# Shaping a nanobody against a chagasin domain protein

Our target is the proteinase inhibitor I42 chagasin domain-containing protein from Acidobacteriaceae.

Target sequence: MSETQLPDHVDLQVNEEVSIVLPSVGLSGYVWQLQQSGNSGVAEAALRREKIEGAGIGRAAPEKLVIHAAAPGKLTLNLALRRPWEHDSAPLQSHTLEIDVT

Starting nanobody, numbered sequentially rather than by an antibody scheme: QVQLVETGGGSVQAGDSLTLSCAASERISDDYVVGWYRQVPGKEREPVAALIWDYGYTNYADSVEGRFTISRDNAKNTMYLRMSSLKPEDTAVYYCAAMDLNRPDWRFSYWGQGTQVTVSS

This is the structural model for those sequences.
């Protein structure tokens, strides 16, 4: 059984980079939405959606959250699992991640 | 910055098929949702079809499901809307649009200029 829990907090030093595998629900059209609050100069965060090579029909690998620490400070990331064309729907899952860069 | 250009519009008869193309100015990546909207004069734009670029997941408006197919050609950096069994009600200006999933607002922010489709009975 794979662990699907996301951390609530990540401590980084300047210039460190981490990748966090996000849980996948296997439901059609759901992808993770990333929103940042706080000083964007503290870290750069992005989602990466990579294919599994040789998987055949276009099934996607789990999404990864990549965080690169740029300057000391704190940053909050909000993650929501949604279908992009259903902007009025509540997210299927949501998570808040606090980043502390030293 | 993605720039989008639609082609393929025109006048056809009810029951005919027509394929619209949307060429993008730069490579559309796995992080994009692409779609087609249409607008009848005096009404708001309405969604027609959408596609998550890399995953291939699609969504269609009820009024076109079973008749229209959205697709993409990654090598040509182009998406398509194949419209079959066209009806006079499908007469509209068709717009292609793109949304960057890495933007927090998840809105279709990139739009083409539109192409006219006219379906005569």
């Amino acid at each position: 059984m794979s662990e699907t829990q996301l951390p609530d907090h990540v401590d980084l030093q300047v210039n460190e980079e981490v990748s966090i595998v996000l849980p996948s629900v296997g439901l059609s059209g759901y992808v993770w939405q990333l929103q940042q609050s706080g000083n964007s100069g503290v870290a750069e965060a992005a989602l990466r959606r990579e294919k599994i090579e040789g998987a055949g029909i276009g099934r996607a690998a789990p999404e990864k959250l990549v965080i690169h620490a740029a300057a000391p400070g704190k940053l909050t990331l909000n993650l929501a699992l949604r279908r992009p064309w259903e902007h009025d729907s509540a997210p299927l899952q949501s998570h808040t991640l606090e980043i502390d860069v030293t | 910055q993605v720039q989008l250009v639609e082609t393929g519009g025109g006048s056809v008869q009810a029951g005919d098929s027509l394929t619209l193309s949307c060429a993008a100015s730069e490579r559309i990546s796995d992080d994009y949702v692409v779609g087609w909207y249409r607008q009848v004069p005096g009404k708001e734009r309405e969604p027609v079809a959408a596609l998550i670029w890399d995953y291939g997941y699609t969504n269609y408006a009820d009024s076109v499901e079973g008749r229209f197919t959205i697709s993409r050609d990654n090598a040509k950096n182009t998406m398509y809307l194949r419209m079959s069994s066209l009806k006079p009600e499908d007469t509209a200006v068709y717009y292609c649009a793109a949304m960057d999933l890495n933007r927090p607002d998840w809105r279709f922010s990139y739009w083409g200029q539109g192409t006219q489709v006219t379906v005569s009975s």

Every structure and outcome here comes from computational prediction, and none has been measured in an assay.

## The loops around target R49

Let's begin with three binder mutations together: Y55→M in CDR2, with N102→W and W106→Q in CDR3. Y55 rests against target V31 and R49, and N102 just grazes R49. W106 spreads across target V31, W32, Q33, R82 and P84.

Predicted binding is greatly reduced, and the nanobody can no longer be placed with confidence. Losing the broad tryptophan ring at 106 is a plausible cause, but we cannot separate the mutations. The starting nanobody remains our parent sequence, the best so far and the one we build on.

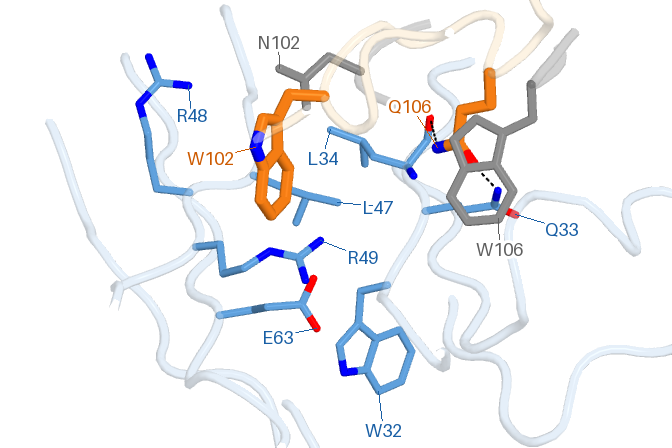
Binder W106→Q and N102→W, with old side chains in gray, new ones in orange, and target residues including W32, Q33, L47 and R49 in blue. The close-ups each come from a single predicted structure, whose polar contacts are dashed; the description keeps to bonds found in a majority of the models.

Now take N102→I alone, putting a branched hydrocarbon where asparagine skims target R49. This is a poorer predicted binder, again with no reliable placement. The position may prefer a small polar group, though we have no new contacts to check that against.

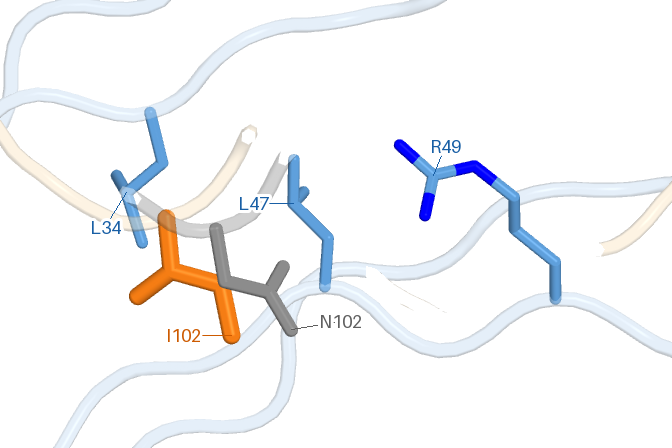
Binder N102→I near target L34, L47 and R49.

Over in CDR1, D30→N removes the charge from a residue that has no lasting contact with the target. Predicted binding is improved, so N30 enters the parent sequence. The asparagine has no consistent partner in this design either, and the contacts leave the gain unexplained.

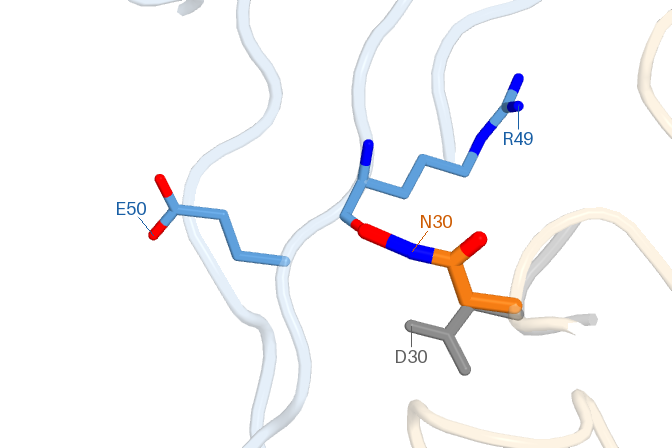
Binder D30→N near target R49 and E50.

On that background we combine D31→L, Y55→L and D105→N. Binder D31 forms a salt bridge with target R49, Y55 lies against target V31, R49 and A61, and D105 has no regular partner.

The combination is expected to reduce affinity, and we leave it behind. L31 meets target L47 and R49, while L55 keeps only R49. Elsewhere, binder Y57 loses its hydrogen bond to the target R59 backbone, and binder L101 and N102 lose their packing and hydrogen bond, respectively, with R49. The new hydrophobic contact may not repay those losses and the missing salt bridge.

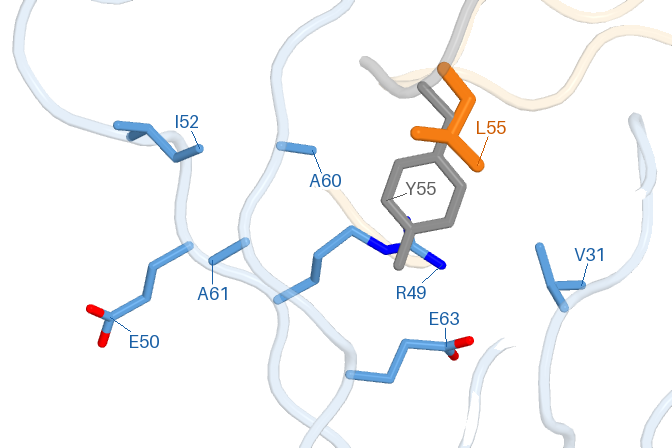
Binder Y55→L among target residues including V31, R49 and A61.

## From target R49 to the P84–W85 loop

Next come A50→P, Y55→I and W106→M. Binder A50 sits against target W85, Y55 against target V31, R49 and A61, and W106 spans the target surface from V31–Q33 to R82 and P84.

We get a much poorer predicted binder, with no dependable model of the complex. Proline could strain the backbone, and neither isoleucine nor methionine offers a flat aromatic face. Any of these could contribute.

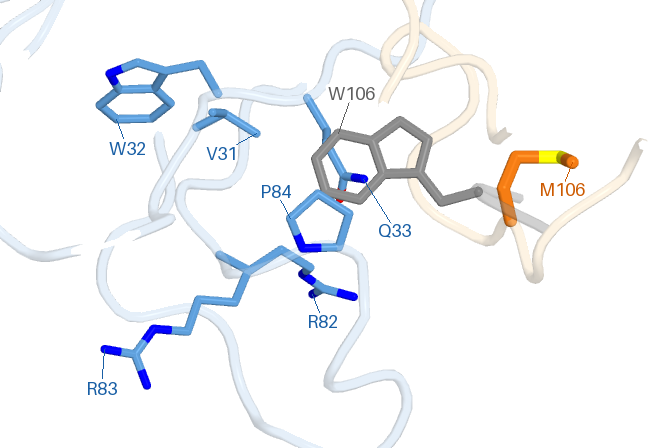
Binder W106→M with target V31, W32, Q33, R82 and P84.

What about D31→L by itself? It takes away the carboxylate that pairs with target R49. Predicted binding is sharply reduced. Leucine still touches R49, and binder Y55 gains a hydrogen bond to it, but the same Y57, L101 and N102 interactions disappear as when L31 came with L55 and N105. I infer that, among these particular neighbors, the salt bridge helps hold the arginine where the other loops can use it.

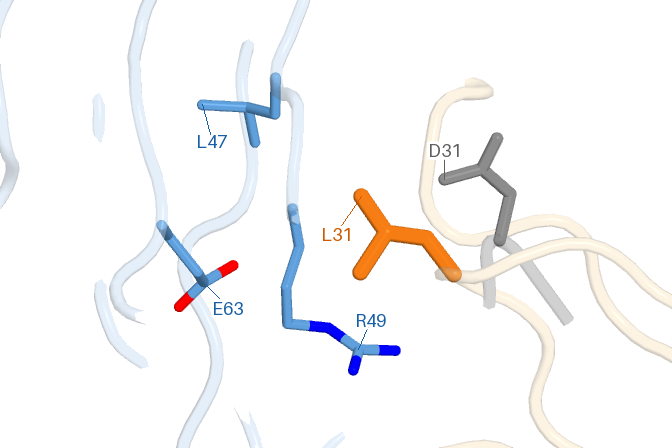
Binder D31→L beside target L47, R49 and E63.

In CDR2, T58→P changes a residue that only brushes target S28, I57 and W85. The design is a poorer predicted binder. Proline retains just the faint contact with S28. With so little contact at stake, the cost may lie in the backbone, where proline restricts the angles and removes a hydrogen bond donor.

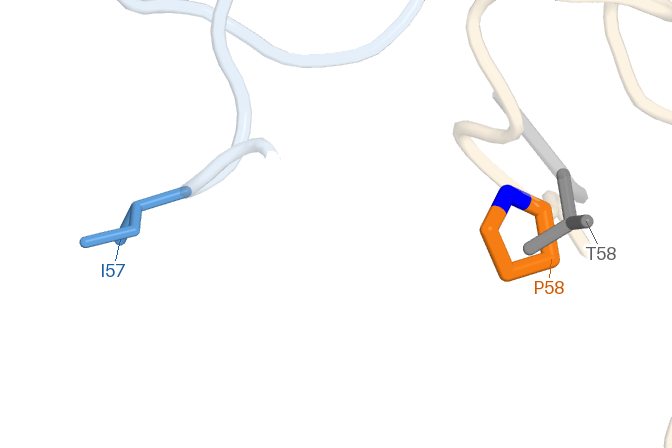
Binder T58→P near target I57.

A50→G removes the methyl group that the binder sets against target W85. This mutation is expected to reduce affinity. Glycine makes no persistent contact, and the hydrogen bond from binder Y57 to the target R59 backbone goes too. Alanine probably fills a small space while keeping CDR2 steadier than glycine can.

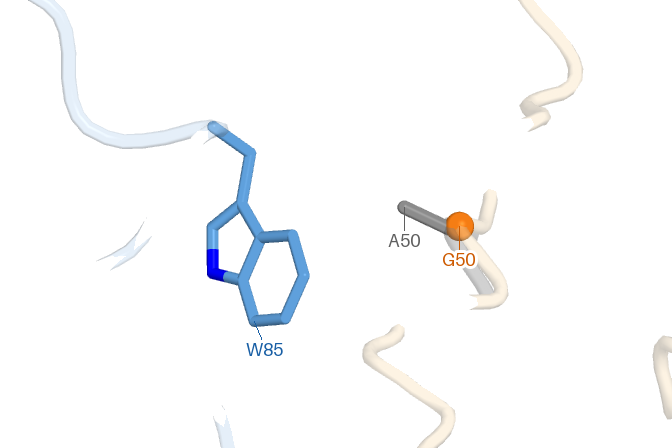
Binder A50→G beside target W85.

## CDR1 and CDR2 along target S28–G29 and L47–K51

Our parent sequence still carries only D30→N. We revisit that position with N30→L, replacing an asparagine that has no settled target contact. Predicted binding is reduced.

Yet leucine reaches target R49, E50 and K51, and binder Y55 gains target A60, although Y57 loses its bond to the target R59 backbone. A hydrocarbon may be a poor match for that charged stretch. Notice that added contact does not guarantee a better prediction.

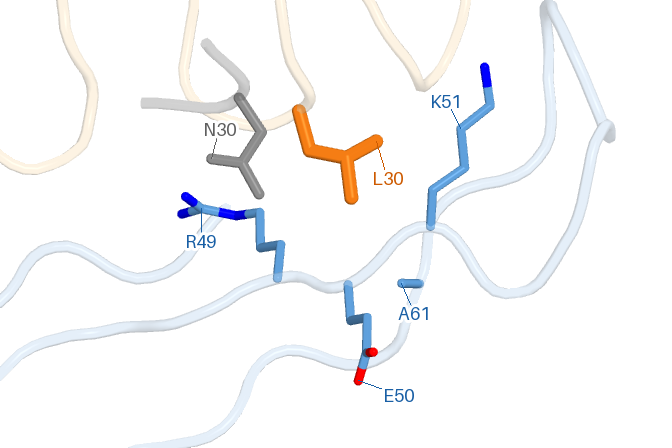
Binder N30→L with target R49, E50, K51 and A61.

Now consider D31→L, Y55→L and Y57→S. Binder D31 pairs with target R49, and Y55 covers target V31, R49 and A61. Y57 lies along target G29, R59 and A60, hydrogen bonding to the backbone of the latter two.

This is a better predicted binder, and all three mutations join the parent sequence. S57 hydrogen bonds to target S28 and the G29 backbone. L31 lies along target L47, R48 and R49, and L55 touches R49. Binder D54 gains packing and a salt bridge with R49. Binder L101 lets go of that arginine, and N102 trades its hydrogen bond to R49 for one to the target L47 backbone.

Remember that these same leucines reduce predicted binding when they come with D105→N. That suggests the small serine permits a rearrangement in which D54 takes over the charge pairing. But we never see Y57→S alone, so the gain belongs to the combination.

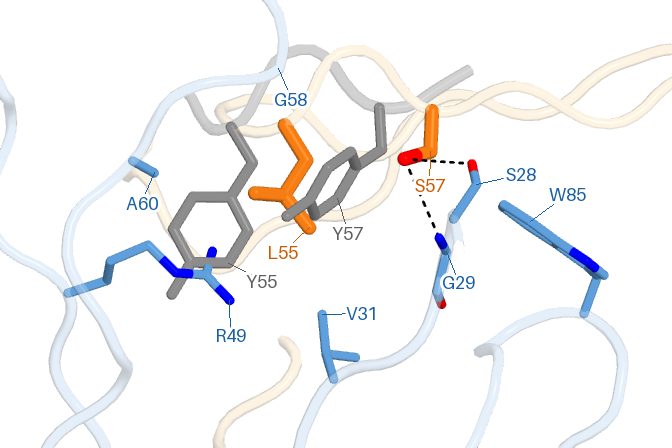
Binder Y55→L and Y57→S with target residues including S28, G29, V31, R49 and A60.

## The surface formed by target V31, P84 and W85

From this new parent sequence, L101→I moves the branch point of a CDR3 side chain that touches target V31 and P84. Predicted binding is greatly reduced. Isoleucine keeps V31 but misses P84. Binder P104 loses its backbone hydrogen bond to target Q33, and W106 loses target W32. An unfavorable approach between binder R27 and target K51 also disappears, evidently without compensating. Branching next to the backbone probably shifts the way CDR3 sits.

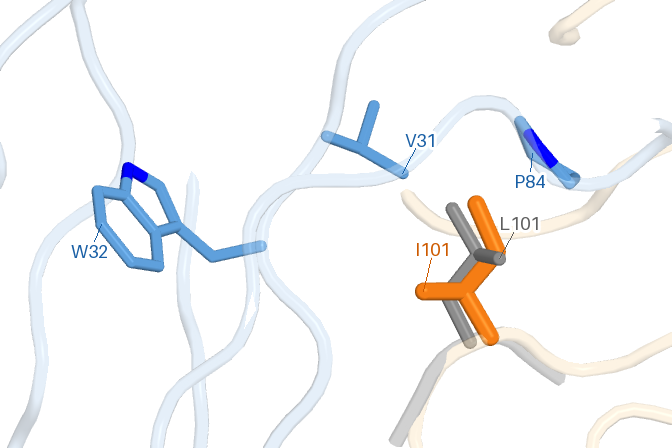
Binder L101→I with target V31, W32 and P84.

The next design carries V33→L, I52→V and G56→T. Binder V33 touches target P84, I52 fits against target G29, P84 and W85, and G56 has no stable contact. Together they are expected to reduce affinity substantially, and no convincing bound arrangement emerges. Crowding at 33, a gap at 52 or lost glycine flexibility at 56 could each be responsible.

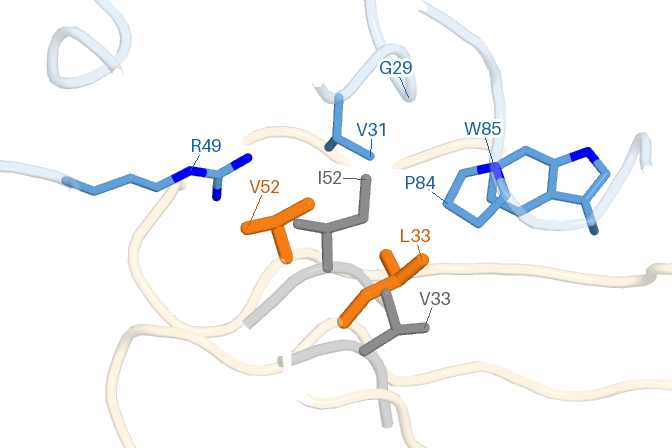
Binder I52→V and V33→L with target residues including G29, P84 and W85.

N59→Q lengthens a binder side chain that leans on target W85. The result is a poorer predicted binder, so N59 stays. Glutamine preserves the packing and even adds a hydrogen bond to W85, which means the contacts do not account for the decline.

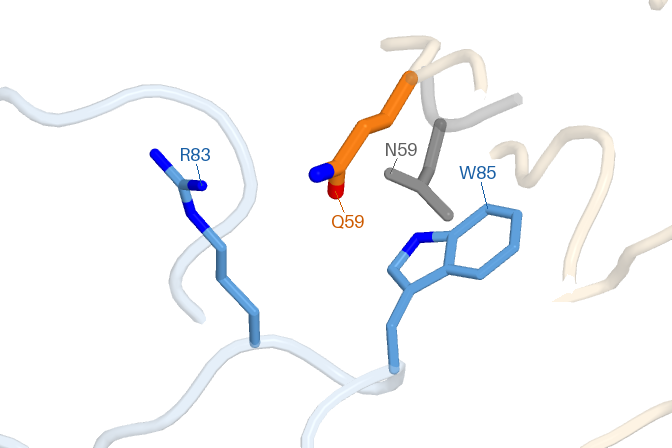
Binder N59→Q near target R83 and W85.

## Around target L47, R49 and E63

L55→R puts a positive charge where the binder's leucine rests on target R49. Predicted binding is reduced. The new arginine touches target V31 and forms a salt bridge with target E63, but it also sits close to the positive R49. Binder L31 loses target L47, and P104 loses its backbone hydrogen bond to target Q35. Repulsion and displaced neighbors likely outweigh the new ion pair.

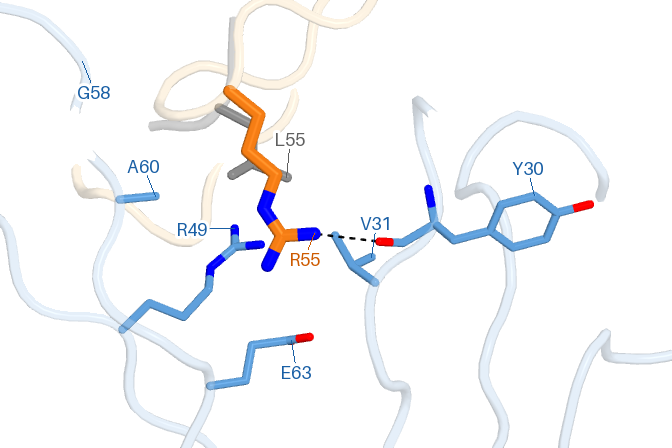
Binder L55→R among target residues including V31, R49 and E63.

With N102→Y, we replace an asparagine that now nestles against target L47 and hydrogen bonds to its backbone. This is a far poorer predicted binder, whose position on the target is uncertain. The ring may be too bulky to preserve that bond. Together with the earlier isoleucine, it suggests that a compact polar residue suits 102.

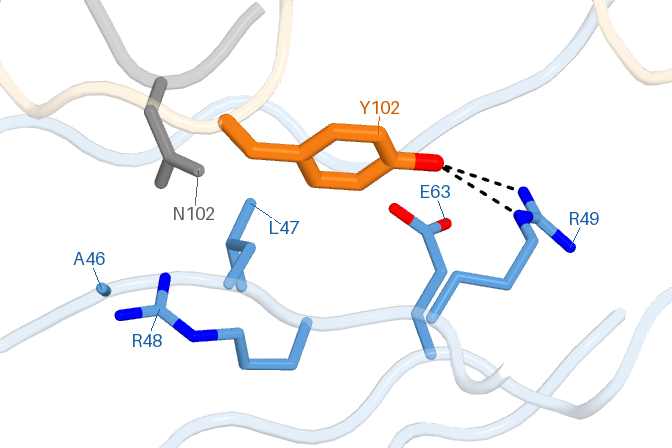
Binder N102→Y near target A46, L47, R48, R49 and E63.

## CDR3 and the surroundings of target P84

Here we combine N59→Y, N102→L and W106→N. Binder N59 contacts target W85, and N102 holds the target L47 backbone. W106 covers target V31, W32, Q33, R82, P84 and, in this parent sequence, H87.

Predicted binding is severely reduced, leaving no trustworthy complex to inspect. Asparagine cannot cover the area that tryptophan does, which may matter. Still, each replacement of W106 comes with other mutations, so its individual importance remains an inference.

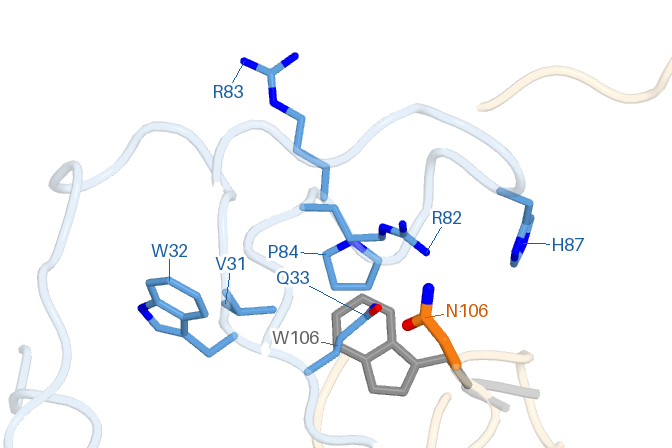
Binder W106→N with target residues including V31, W32, Q33, R82, P84 and H87.

M99→S shortens a CDR3 residue that makes only glancing contact with target P84. The mutation is expected to reduce affinity greatly, and the nanobody finds no well-defined placement. That light contact hardly explains such a loss. Methionine may instead support the binding loops from within the nanobody.

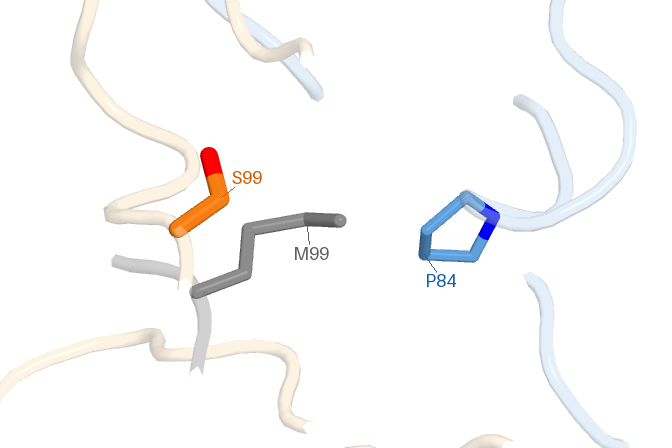
Binder M99→S near target P84.

R103→E reverses the charge of a CDR3 residue with no sustained target contact. Predicted binding is improved, and we keep the mutation. Glutamate finds no regular partner either, so direct contacts offer no explanation. One possibility is a longer-range electrostatic benefit, since the target site includes R48, R49, K51, R82 and R83.

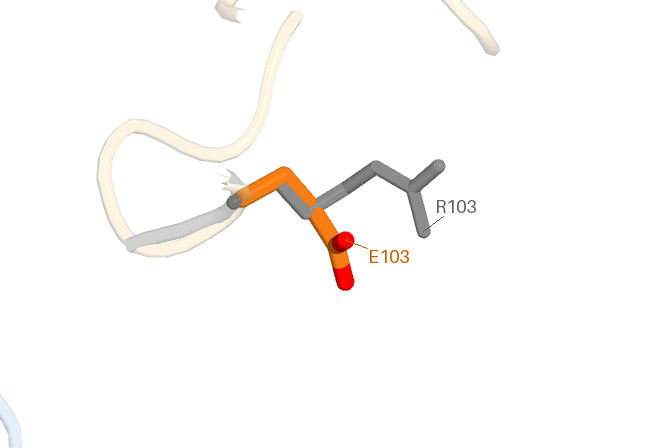
Binder R103→E, with no target residue near enough to be drawn.

## The whole interface

The best design overall carries D30→N, D31→L, Y55→L, Y57→S and R103→E. It is a far better predicted binder than the starting nanobody, and its interface is modelled with moderate confidence.

Final sequence: QVQLVETGGGSVQAGDSLTLSCAASERISNLYVVGWYRQVPGKEREPVAALIWDLGSTNYADSVEGRFTISRDNAKNTMYLRMSSLKPEDTAVYYCAAMDLNEPDWRFSYWGQGTQVTVSS

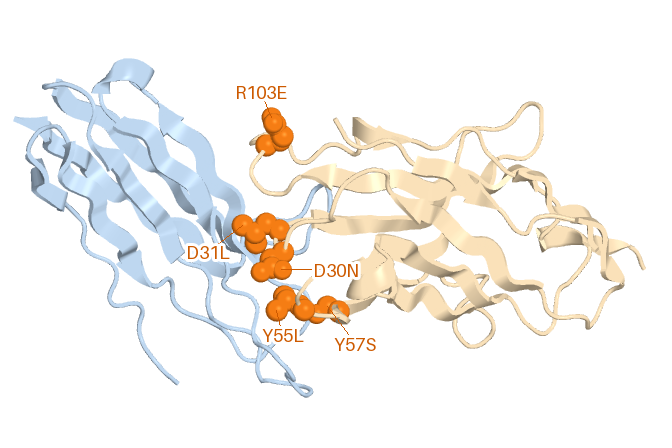
The whole final complex, with the target in pale blue, the binder in pale orange and side chains that differ from the start as orange spheres.

So what does this target want? Around target V31, P84 and W85, the predictions favor closely fitted nonpolar groups: small A50, branched V33 and I52, leucine at 101 and the broad ring of W106. Binder N59 borders W85, M99 may provide support, and the P104 backbone hydrogen bonds to target Q33 and Q35.

Along target L47–R49, they favor packing combined with polar partners. Binder L31 and L55 supply packing, D54 pairs with R49, and N30 and N102 hydrogen bond to the backbones of R49 and L47, respectively. The leucines are favored as a set with the small, polar S57, which reaches target S28 and G29. At binder position 103, glutamate is preferred to arginine.

The predictions argue against removing the D31 salt bridge in isolation, and against leucine at 30, arginine at 55 or large hydrophobic residues at 102. They also disfavor glycine at 50, proline at 58 and serine at 99. Even conservative mutations such as L101→I and N59→Q reduce predicted binding, so judge each side chain by its shape and by what it lets its neighbors do.